# Fitting a nanobody to a response regulatory domain

A protein surface that mixes aromatic and aliphatic side chains with amides, hydroxyls and charges poses an awkward problem: a binder has to cover the nonpolar groups without stripping the polar ones of water and leaving them unpaired. The site here was such a surface, on a response regulatory domain-containing protein from unclassified Acidobacteriota.

The target sequence, possibly one domain of the protein, was: MDKKLPVLVVDDEESLLQVIREALEGYGYRVDTATNCRDALSQIRHTPYEMVILDLLLPDMNGFVLSQEIGRIRPRLKERILFISAVLFGQTTVDHLNAMGAGFLSKPFETTSLVQAVNRISGLTPTA

The starting nanobody was: EVQLVESGGGLVQAGGSLRLSCVASGIILGDHILAWYRQPPGNERDWVATIIEGLTFYADSVKGRFTVSRDNAKNTLYLQMNSLEPEDTATYYCWDFFDNIWGQGTLVTVSS

Structure prediction before any mutation:
């Protein structure tokens, strides 16, 4: 009905990208994918996205650096990033990510948890 | 009250080394996600290196030459720069991801 901006998923694991795409498309999201930071940034420069799902470990840079660059190019996206990672971070790091309004999911995750996080982030509106 | 202050910049000959420091006040760096960026004259700010807990990451242009580290007892982030090239000339900034704060920068000039 209403026009919705797509979701960008950035992860170098192709099979995971397929799983995420299928889960999100099943809920009506449009999904683009990228397997590295350079491709992700190229897509972000050319396409407005609702949010980004971002693996912290990518072949060309870490996802925190990518999130800073995304925020430089598209300032509103900085607060609409869901981080995912197989790296076990300490609770302090996890608490910081969540306090910033960014989501974080540890791999492996349930697709229902992913969809719930995407719904929460995509439903964020500017404060009045 | 939260500040990051860089130091250690200066003029150095190509092939030389410098160590930059970034001292935090008003926060305890601990396990904060910290990074170094640089801004060459007339250009945009470029990422250099990141430290996340015990993990370090580097831009391709500096891999093998630069080393990022931190000393939590001194609440300080470091960047050891070896084999400097004229292209490394820039103002170097430290950045704290959690607080989204930057230092004032320290100028590094590498002469040929």
């Amino acid at each position: 009905m209403d026009k919705k901006l797509p979701v960008l998923v950035v992860d170098d694991e192709e099979s995971l990208l397929q799983v995420i795409r299928e889960a999100l498309e099943g809920y009506g999201y449009r999904v683009d994918t990228a397997t590295n930071c350079r491709d992700a940034l190229s897509q972000i420069r050319h396409t407005p996205y609702e949010m980004v799902i971002l693996d912290l470990l990518l072949p060309d840079m870490n996802g925190f650096v990518l999130s800073q660059e995304i925020g430089r190019i598209r300032p509103r996206l900085k607060e609409r990033i869901l981080f995912i990672s197989a790296v076990l971070f300490g609770q302090t790091t996890v608490d910081h990510l969540n306090a910033m309004g960014a989501g974080f999911l540890s791999k492996p995750f349930e697709t229902t948890s992913l969809v719930q996080a995407v719904n929460r982030i995509s439903g964020l509106t500017p404060t009045a | 009250e939260v500040q990051l202050v860089e130091s250690g910049g200066g003029l150095v000959q190509a092939g030389g080394s410098l160590r930059l420091s970034c001292v935090a006040s008003g926060i305890i760096l601990g396990d904060h996600i910290l990074a170094w960026y640089r801004q060459p004259p007339g250009n945009e700010r470029d990422w250099v290196a990141t430290i996340i807990e015990g993990l370090t990451f580097y831009a391709d242009s500096v891999k093998g030459r630069f080393t990022v580290s931190r000393d939590n007892a001194k609440n300080t982030l470091y960047l050891q720069m070896n084999s400097l090239e004229p292209e490394d000339t820039a103002t170097y900034y430290c950045w704290d991801f959690f607080d989204n704060i930057w230092g004032q920068g320290t100028l590094v000039t590498v002469s040929s």

All structures and outcomes below are predictions, with no measured affinities behind them. Each design was made from the parent sequence, meaning the best one up to that point. Residues are numbered sequentially along each chain, without an antibody numbering scheme.

## Design 1: N100F

N100F, in CDR3, left predicted affinity about the same. The starting nanobody could not be placed reliably on the target, and the new phenyl ring found no consistent partner there. The mutation was not kept.

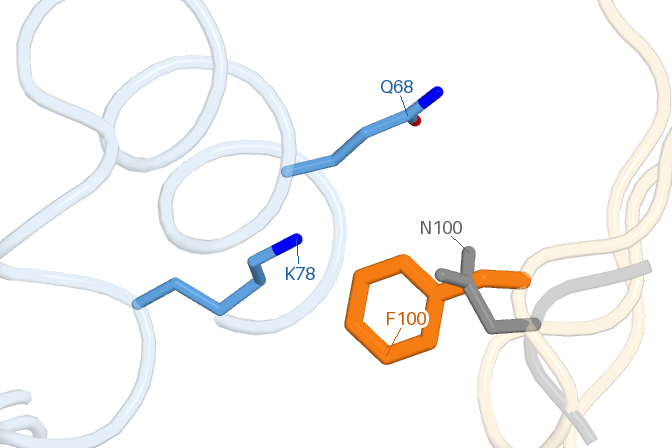
N100F is shown with the old side chain in gray, the new one in orange, and target Q68 and K78 in blue. In every panel, a dashed line is a polar contact in that particular model; only those that persist from model to model count as bonds in the text.

## Design 2: D31L/I33Y/F57V

D31L/I33Y/F57V came out behind in the prediction. CDR1 lost a charge and gained an aromatic ring, while CDR2 lost a ring. Neither this design nor the parent sequence had a well-defined binding mode, so contacts could not explain the loss.

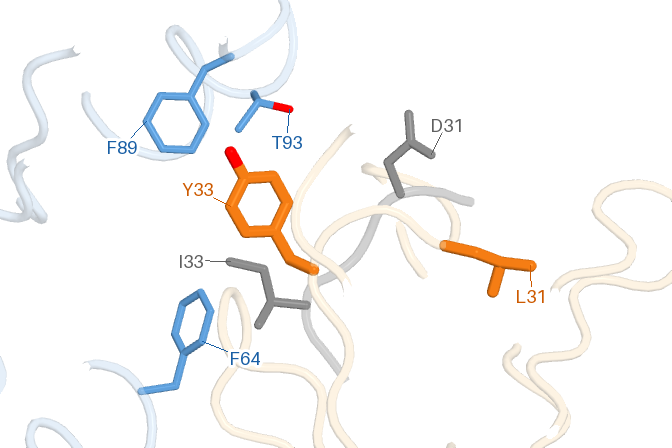
I33Y and D31L are shown with target F64, F89 and T93.

## Design 3: E53Q

With E53Q, the modelled interaction was essentially unchanged. An amide replaced a CDR2 carboxylate of similar size, but the nanobody's placement remained uncertain, and E53 was retained.

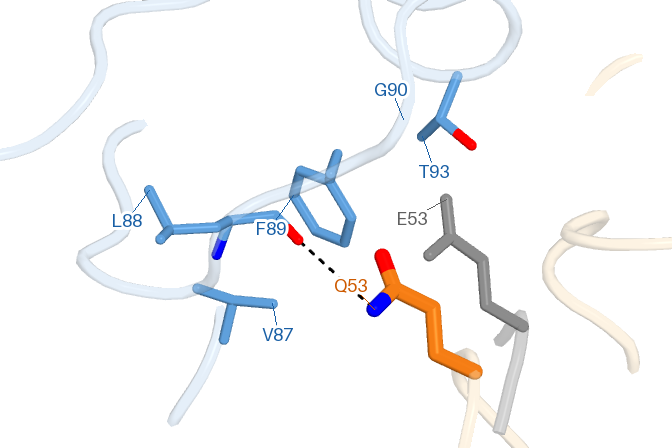
E53Q is shown with target V87, L88, F89, G90 and T93.

## Design 4: T50D/F57P/F98W

Predicted affinity decreased with T50D/F57P/F98W. CDR2 received a charge and a backbone-restricting proline, and CDR3 a larger ring. Without a dependable model of the complex, I could not separate their effects.

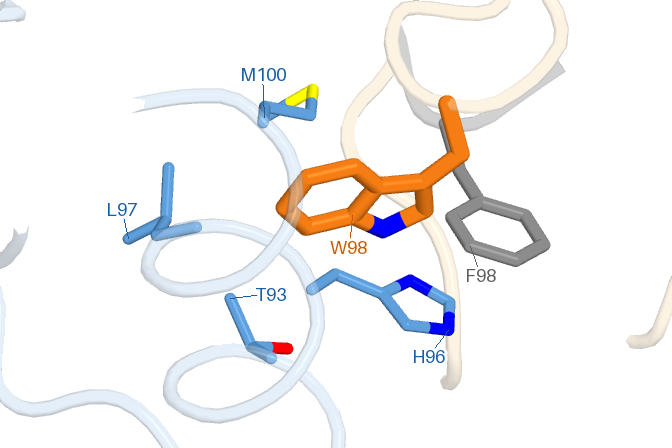
F98W is shown with target T93, H96, L97 and M100, the old binder laid onto the new pose.

## Design 5: I33F/E53V/F57S

I33F/E53V/F57S made the modelled interaction weaker. It added bulk to CDR1 and took both an acid and a ring from CDR2. The binding geometry was again unresolved, and the starting nanobody remained the parent sequence.

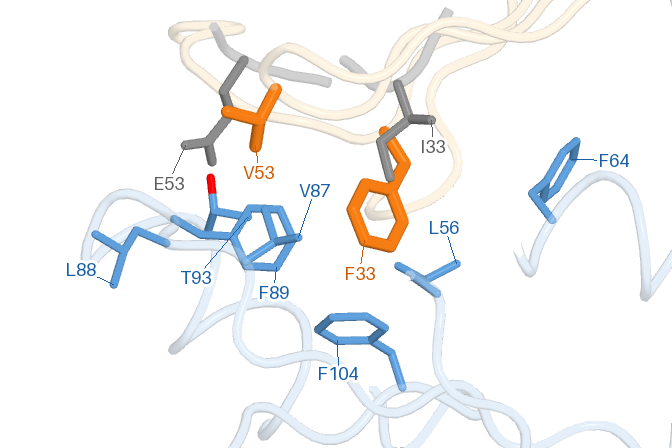
E53V and I33F are shown among target residues including F64, F89 and T93.

## Design 6: F57M/N100D

F57M/N100D came out ahead in the prediction and became the parent sequence. The nanobody now took up a defined position. Its flexible M57, in CDR2, lay against target L57 and N62, while D100, in CDR3, formed a salt bridge with target K78.

A carboxylate can complement lysine's charge as neither asparagine nor phenylalanine can, which plausibly helped. The mutations arrived together, however, so neither could take the credit alone.

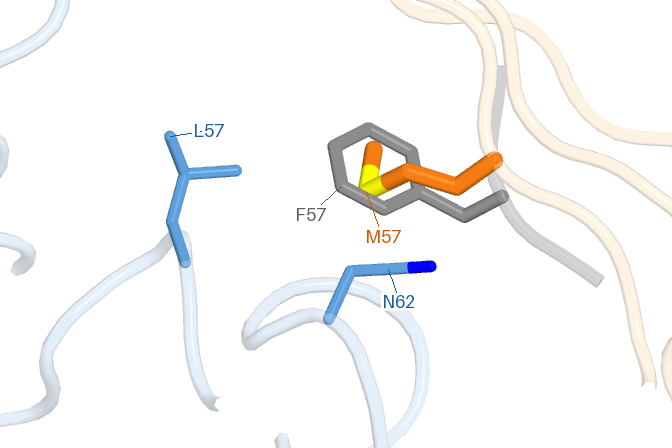
F57M is shown with target L57 and N62.

## Design 7: D31N

D31N made little difference to predicted affinity and was not kept. In CDR1, the aspartate had rested against target T92, whereas the asparagine only grazed target T93. The negative charge seemed to contribute little beside these neutral threonines.

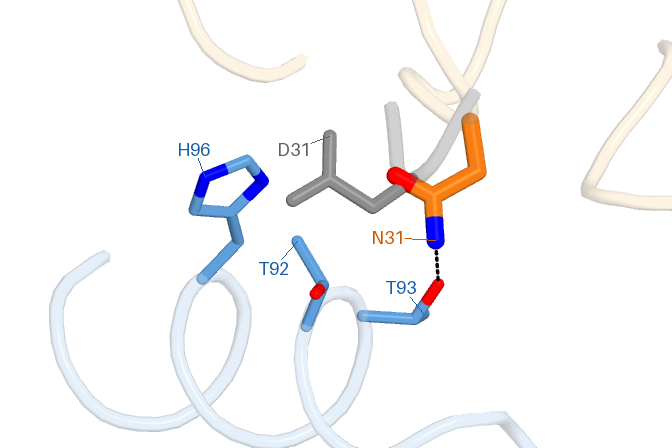
D31N is shown with target T92, T93 and H96.

## Design 8: I33V

I33V increased predicted affinity and was carried forward. This CDR1 residue met the ring of target F64 both before and after. Valine keeps isoleucine's branched, nonpolar character with one carbon fewer, so it may have fitted the ring more comfortably, although the contacts alone did not reveal why.

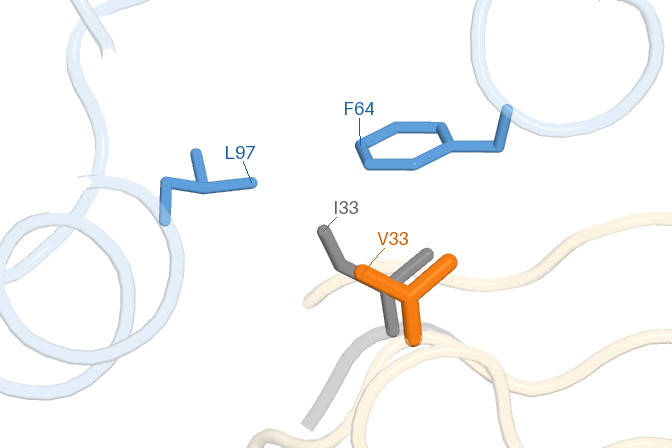
I33V is shown with target F64 and L97.

## Design 9: T50A

With T50A, the modelled interaction became much weaker. T50, in CDR2, had hydrogen-bonded to target N62, which alanine scarcely reached. As a single mutation, this was direct evidence that the position mattered. Removing the hydroxyl probably left the target asparagine short of a partner within the interface.

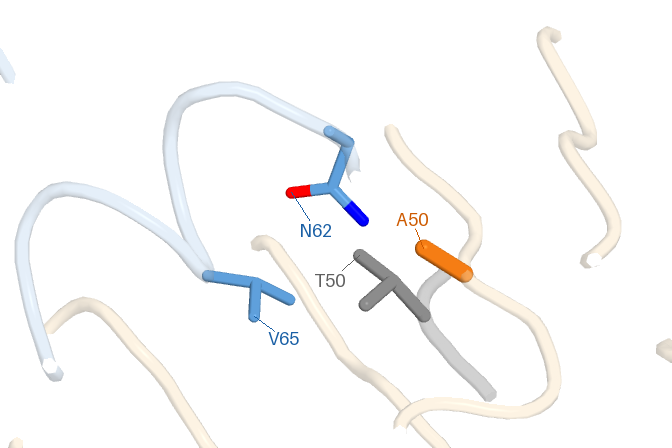
T50A is shown with target N62 and V65.

## Design 10: T50N/I52G/F98S

T50N/I52G/F98S fell far behind in the prediction, and the nanobody no longer had a reliable placement. In the parent sequence, T50 had bonded to target N62, I52 had touched target F64 and F89, and F98 had covered target T93, H96, L97 and M100. Glycine and serine removed much of that nonpolar surface, a likely cost, while asparagine may not have reproduced threonine's bonding geometry.

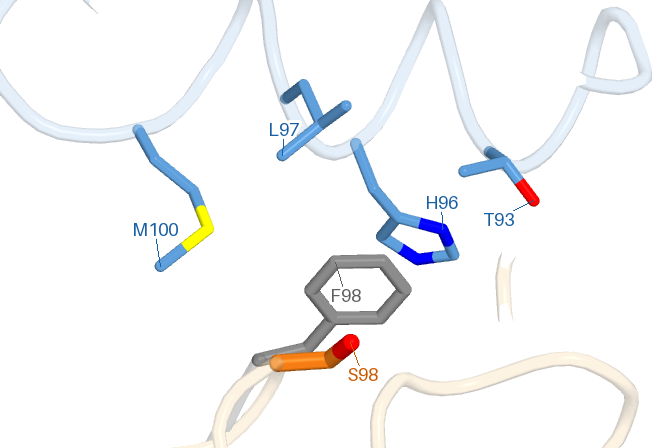
F98S is shown with target T93, H96, L97 and M100, the variant laid onto the earlier design's pose.

## Design 11: T50Y/I52W/E53K

Predicted affinity decreased sharply with T50Y/I52W/E53K, all in CDR2, and the binding mode became uncertain. E53 had lain along target F89 and hydrogen-bonded to target T93 and the backbone of G90. Lysine's side chain cannot accept hydrogen bonds as a carboxylate does, and the large rings at binder positions 50 and 52 may have crowded the interface.

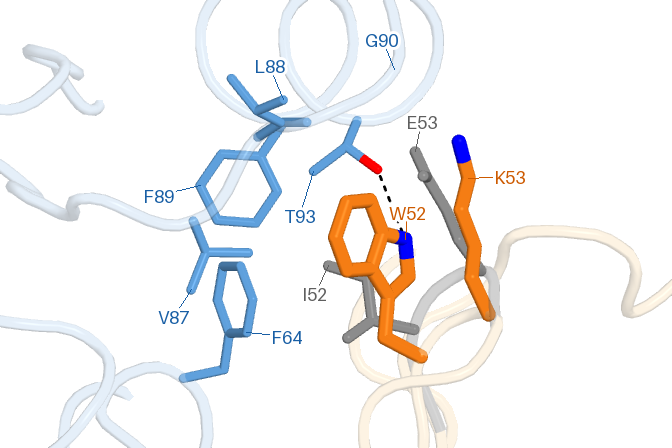
I52W and E53K are shown with target residues including F64, F89, G90 and T93.

## Design 12: D31N/I52V/D99E

D31N/I52V/D99E strengthened the modelled interaction, and all three mutations entered the parent sequence. V52 kept isoleucine's contacts with target F64 and F89. N31 exchanged contact with target T92 for a glancing touch on T93, and neither acid at CDR3 position 99 engaged the target consistently.

D31N had been neutral earlier, so a better fit of valine against the rings was a tempting explanation, but no design isolated it.

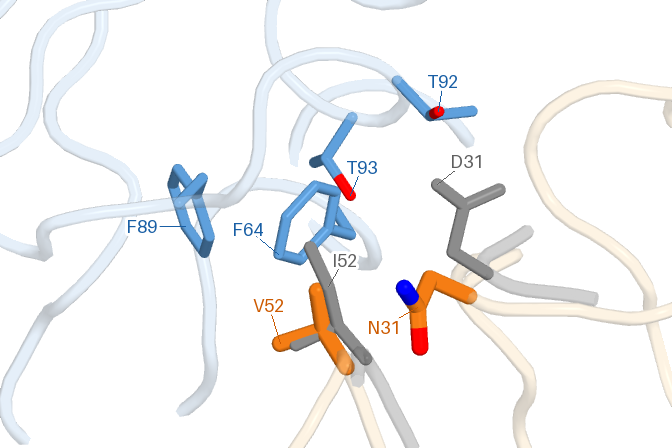
I52V and D31N are shown with target F64, F89, T92 and T93.

## Design 13: V33G/F97W

V33G/F97W came out far behind in the prediction, with no trustworthy orientation on the target. V33 had touched target F64, and F97, in CDR3, had nestled against target F64, F83 and M100. Both mutations therefore disturbed the surroundings of the same target ring. Glycine may have left a gap, tryptophan may have been too large, or both.

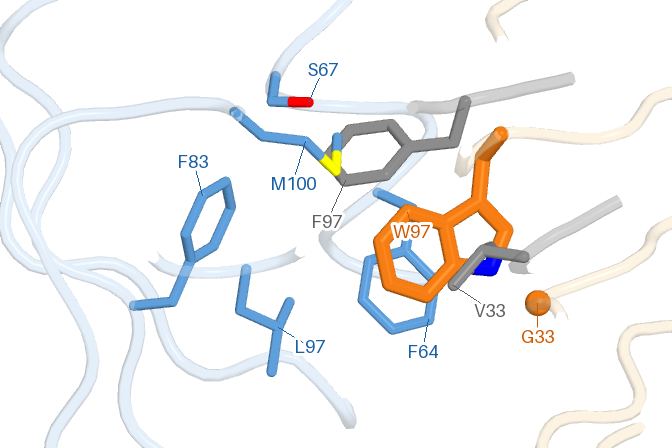
F97W and V33G are shown with target F64, S67, F83, L97 and M100.

## Design 14: V33I

V33I decreased predicted affinity. The restored isoleucine still met target F64, but binder T50 lost its packing against target N62, hinting that the extra carbon shifted the fit nearby. Whatever the mechanism, valine had now been favored over isoleucine in two sequence backgrounds.

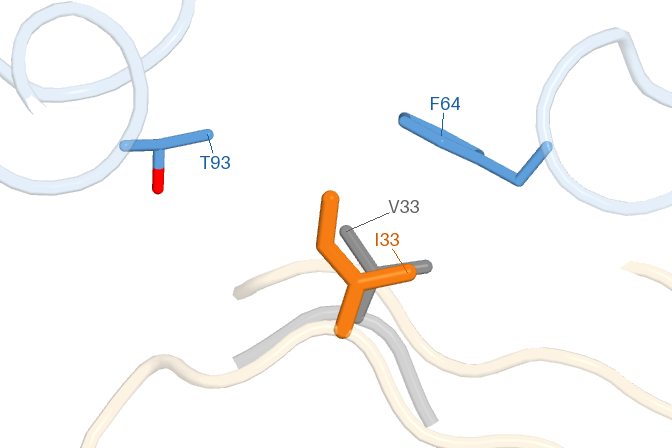
V33I is shown with target F64 and T93.

## Design 15: E53R/F98I/D100N

With E53R/F98I/D100N, the modelled interaction weakened greatly and the complex became ill-defined. The design reversed the charge that had faced target G90 and T93, removed the ring lying on target H96 and M100, and neutralized the partner of target K78. Any of these could have contributed.

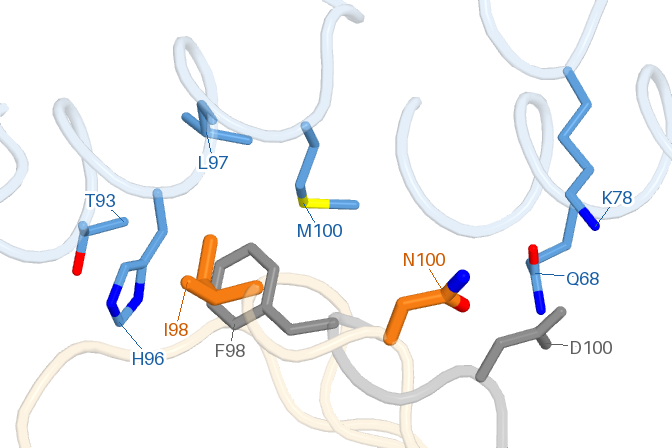
F98I and D100N are shown with target residues including K78, H96 and M100.

## Design 16: G30S/N31Q/G54Q

Predicted affinity increased with G30S/N31Q/G54Q, which became the parent sequence. Where N31 had only brushed target T93, the longer Q31 rested against target T92, and its backbone hydrogen-bonded to target H96. Binder positions 30 and 54 made no persistent target contact before or after, although replacing glycines could have stiffened CDR1 and CDR2.

T50 lost its packing against target N62 here too, while keeping the hydrogen bond. That packing was therefore unlikely to be the whole explanation for design 14.

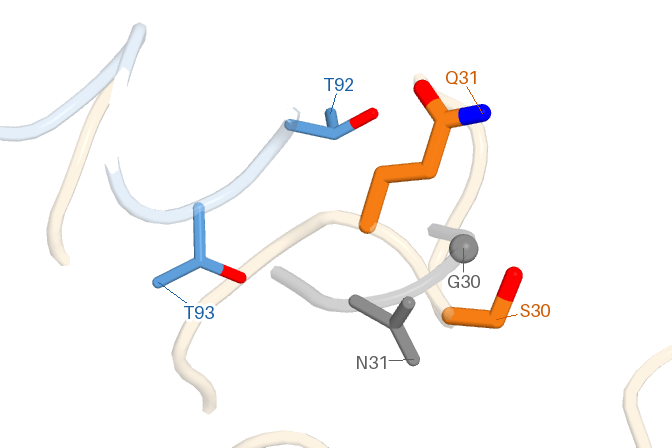
N31Q and G30S are shown with target T92 and T93.

## Design 17: F97Y/F98Y

F97Y/F98Y came out behind in the prediction. Y97 gained a hydrogen bond to target S67, and binder D100 gained one to target Q68. However, Y97 lost target F83 while keeping F64 and M100, and Y98 lost target L97 while keeping H96 and M100. The new bonds apparently did not repay the lost nonpolar contact and the cost of taking hydroxyls out of water.

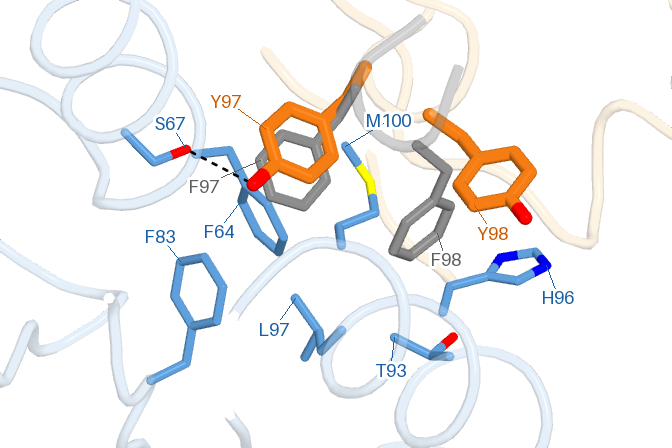
F97Y and F98Y are shown with target residues including F64, S67, F83, H96 and L97.

## Design 18: E99N

E99N left the modelled interaction about as strong as before, so the parent sequence stood. Neither side chain held a lasting contact with the target, consistent with charge mattering little at this CDR3 position.

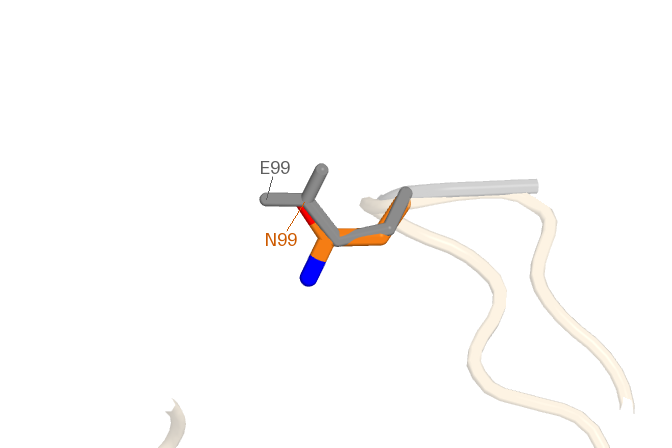
E99N is shown with no target residue close enough to be drawn.

## The final sequence and what the target favors

Design 16 was the best overall and came out far ahead of the start in the prediction, with a confidently modelled interface. Relative to the starting nanobody, it carried G30S/D31Q/I33V/I52V/G54Q/F57M/D99E/N100D.

Its sequence was: EVQLVESGGGLVQAGGSLRLSCVASGIILSQHVLAWYRQPPGNERDWVATIVEQLTMYADSVKGRFTVSRDNAKNTLYLQMNSLEPEDTATYYCWDFFEDIWGQGTLVTVSS

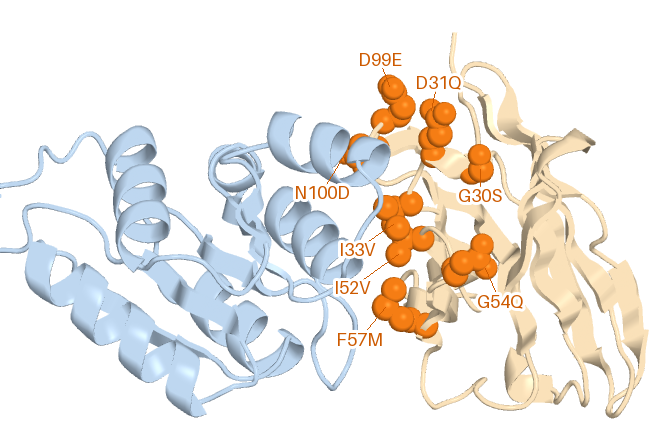
The final complex is shown with the target in pale blue, the binder in pale orange, and side chains that differ from the start as orange spheres.

The predictions favored a closely fitted nonpolar center around target F64. Binder V33 and V52 supplied compact branched side chains, while F97 and F98 together extended the cover to target F83, H96, L97 and M100. Framework Y37, W47 and CDR3 W95 added contacts across target M61, V65 and Q68, but were never varied.

Around that center, the favored binder had T50 hydrogen-bonding to target N62, E53 to target G90 and T93, and D100 pairing with target K78. M57 lay against target N62, and Q31 against target T92. Single mutations supported V33 and T50 most directly; the other preferences rested on combined mutations and modelled contacts.

The predictions argued against removing the hydroxyl at binder position 50 or enlarging V33. Less specifically, they disfavored combinations that put glycine or aromatic rings at 33 or 52, a positive charge at 53, or substitutes for the phenylalanines at 97 and 98, even when those substitutes added a hydrogen bond.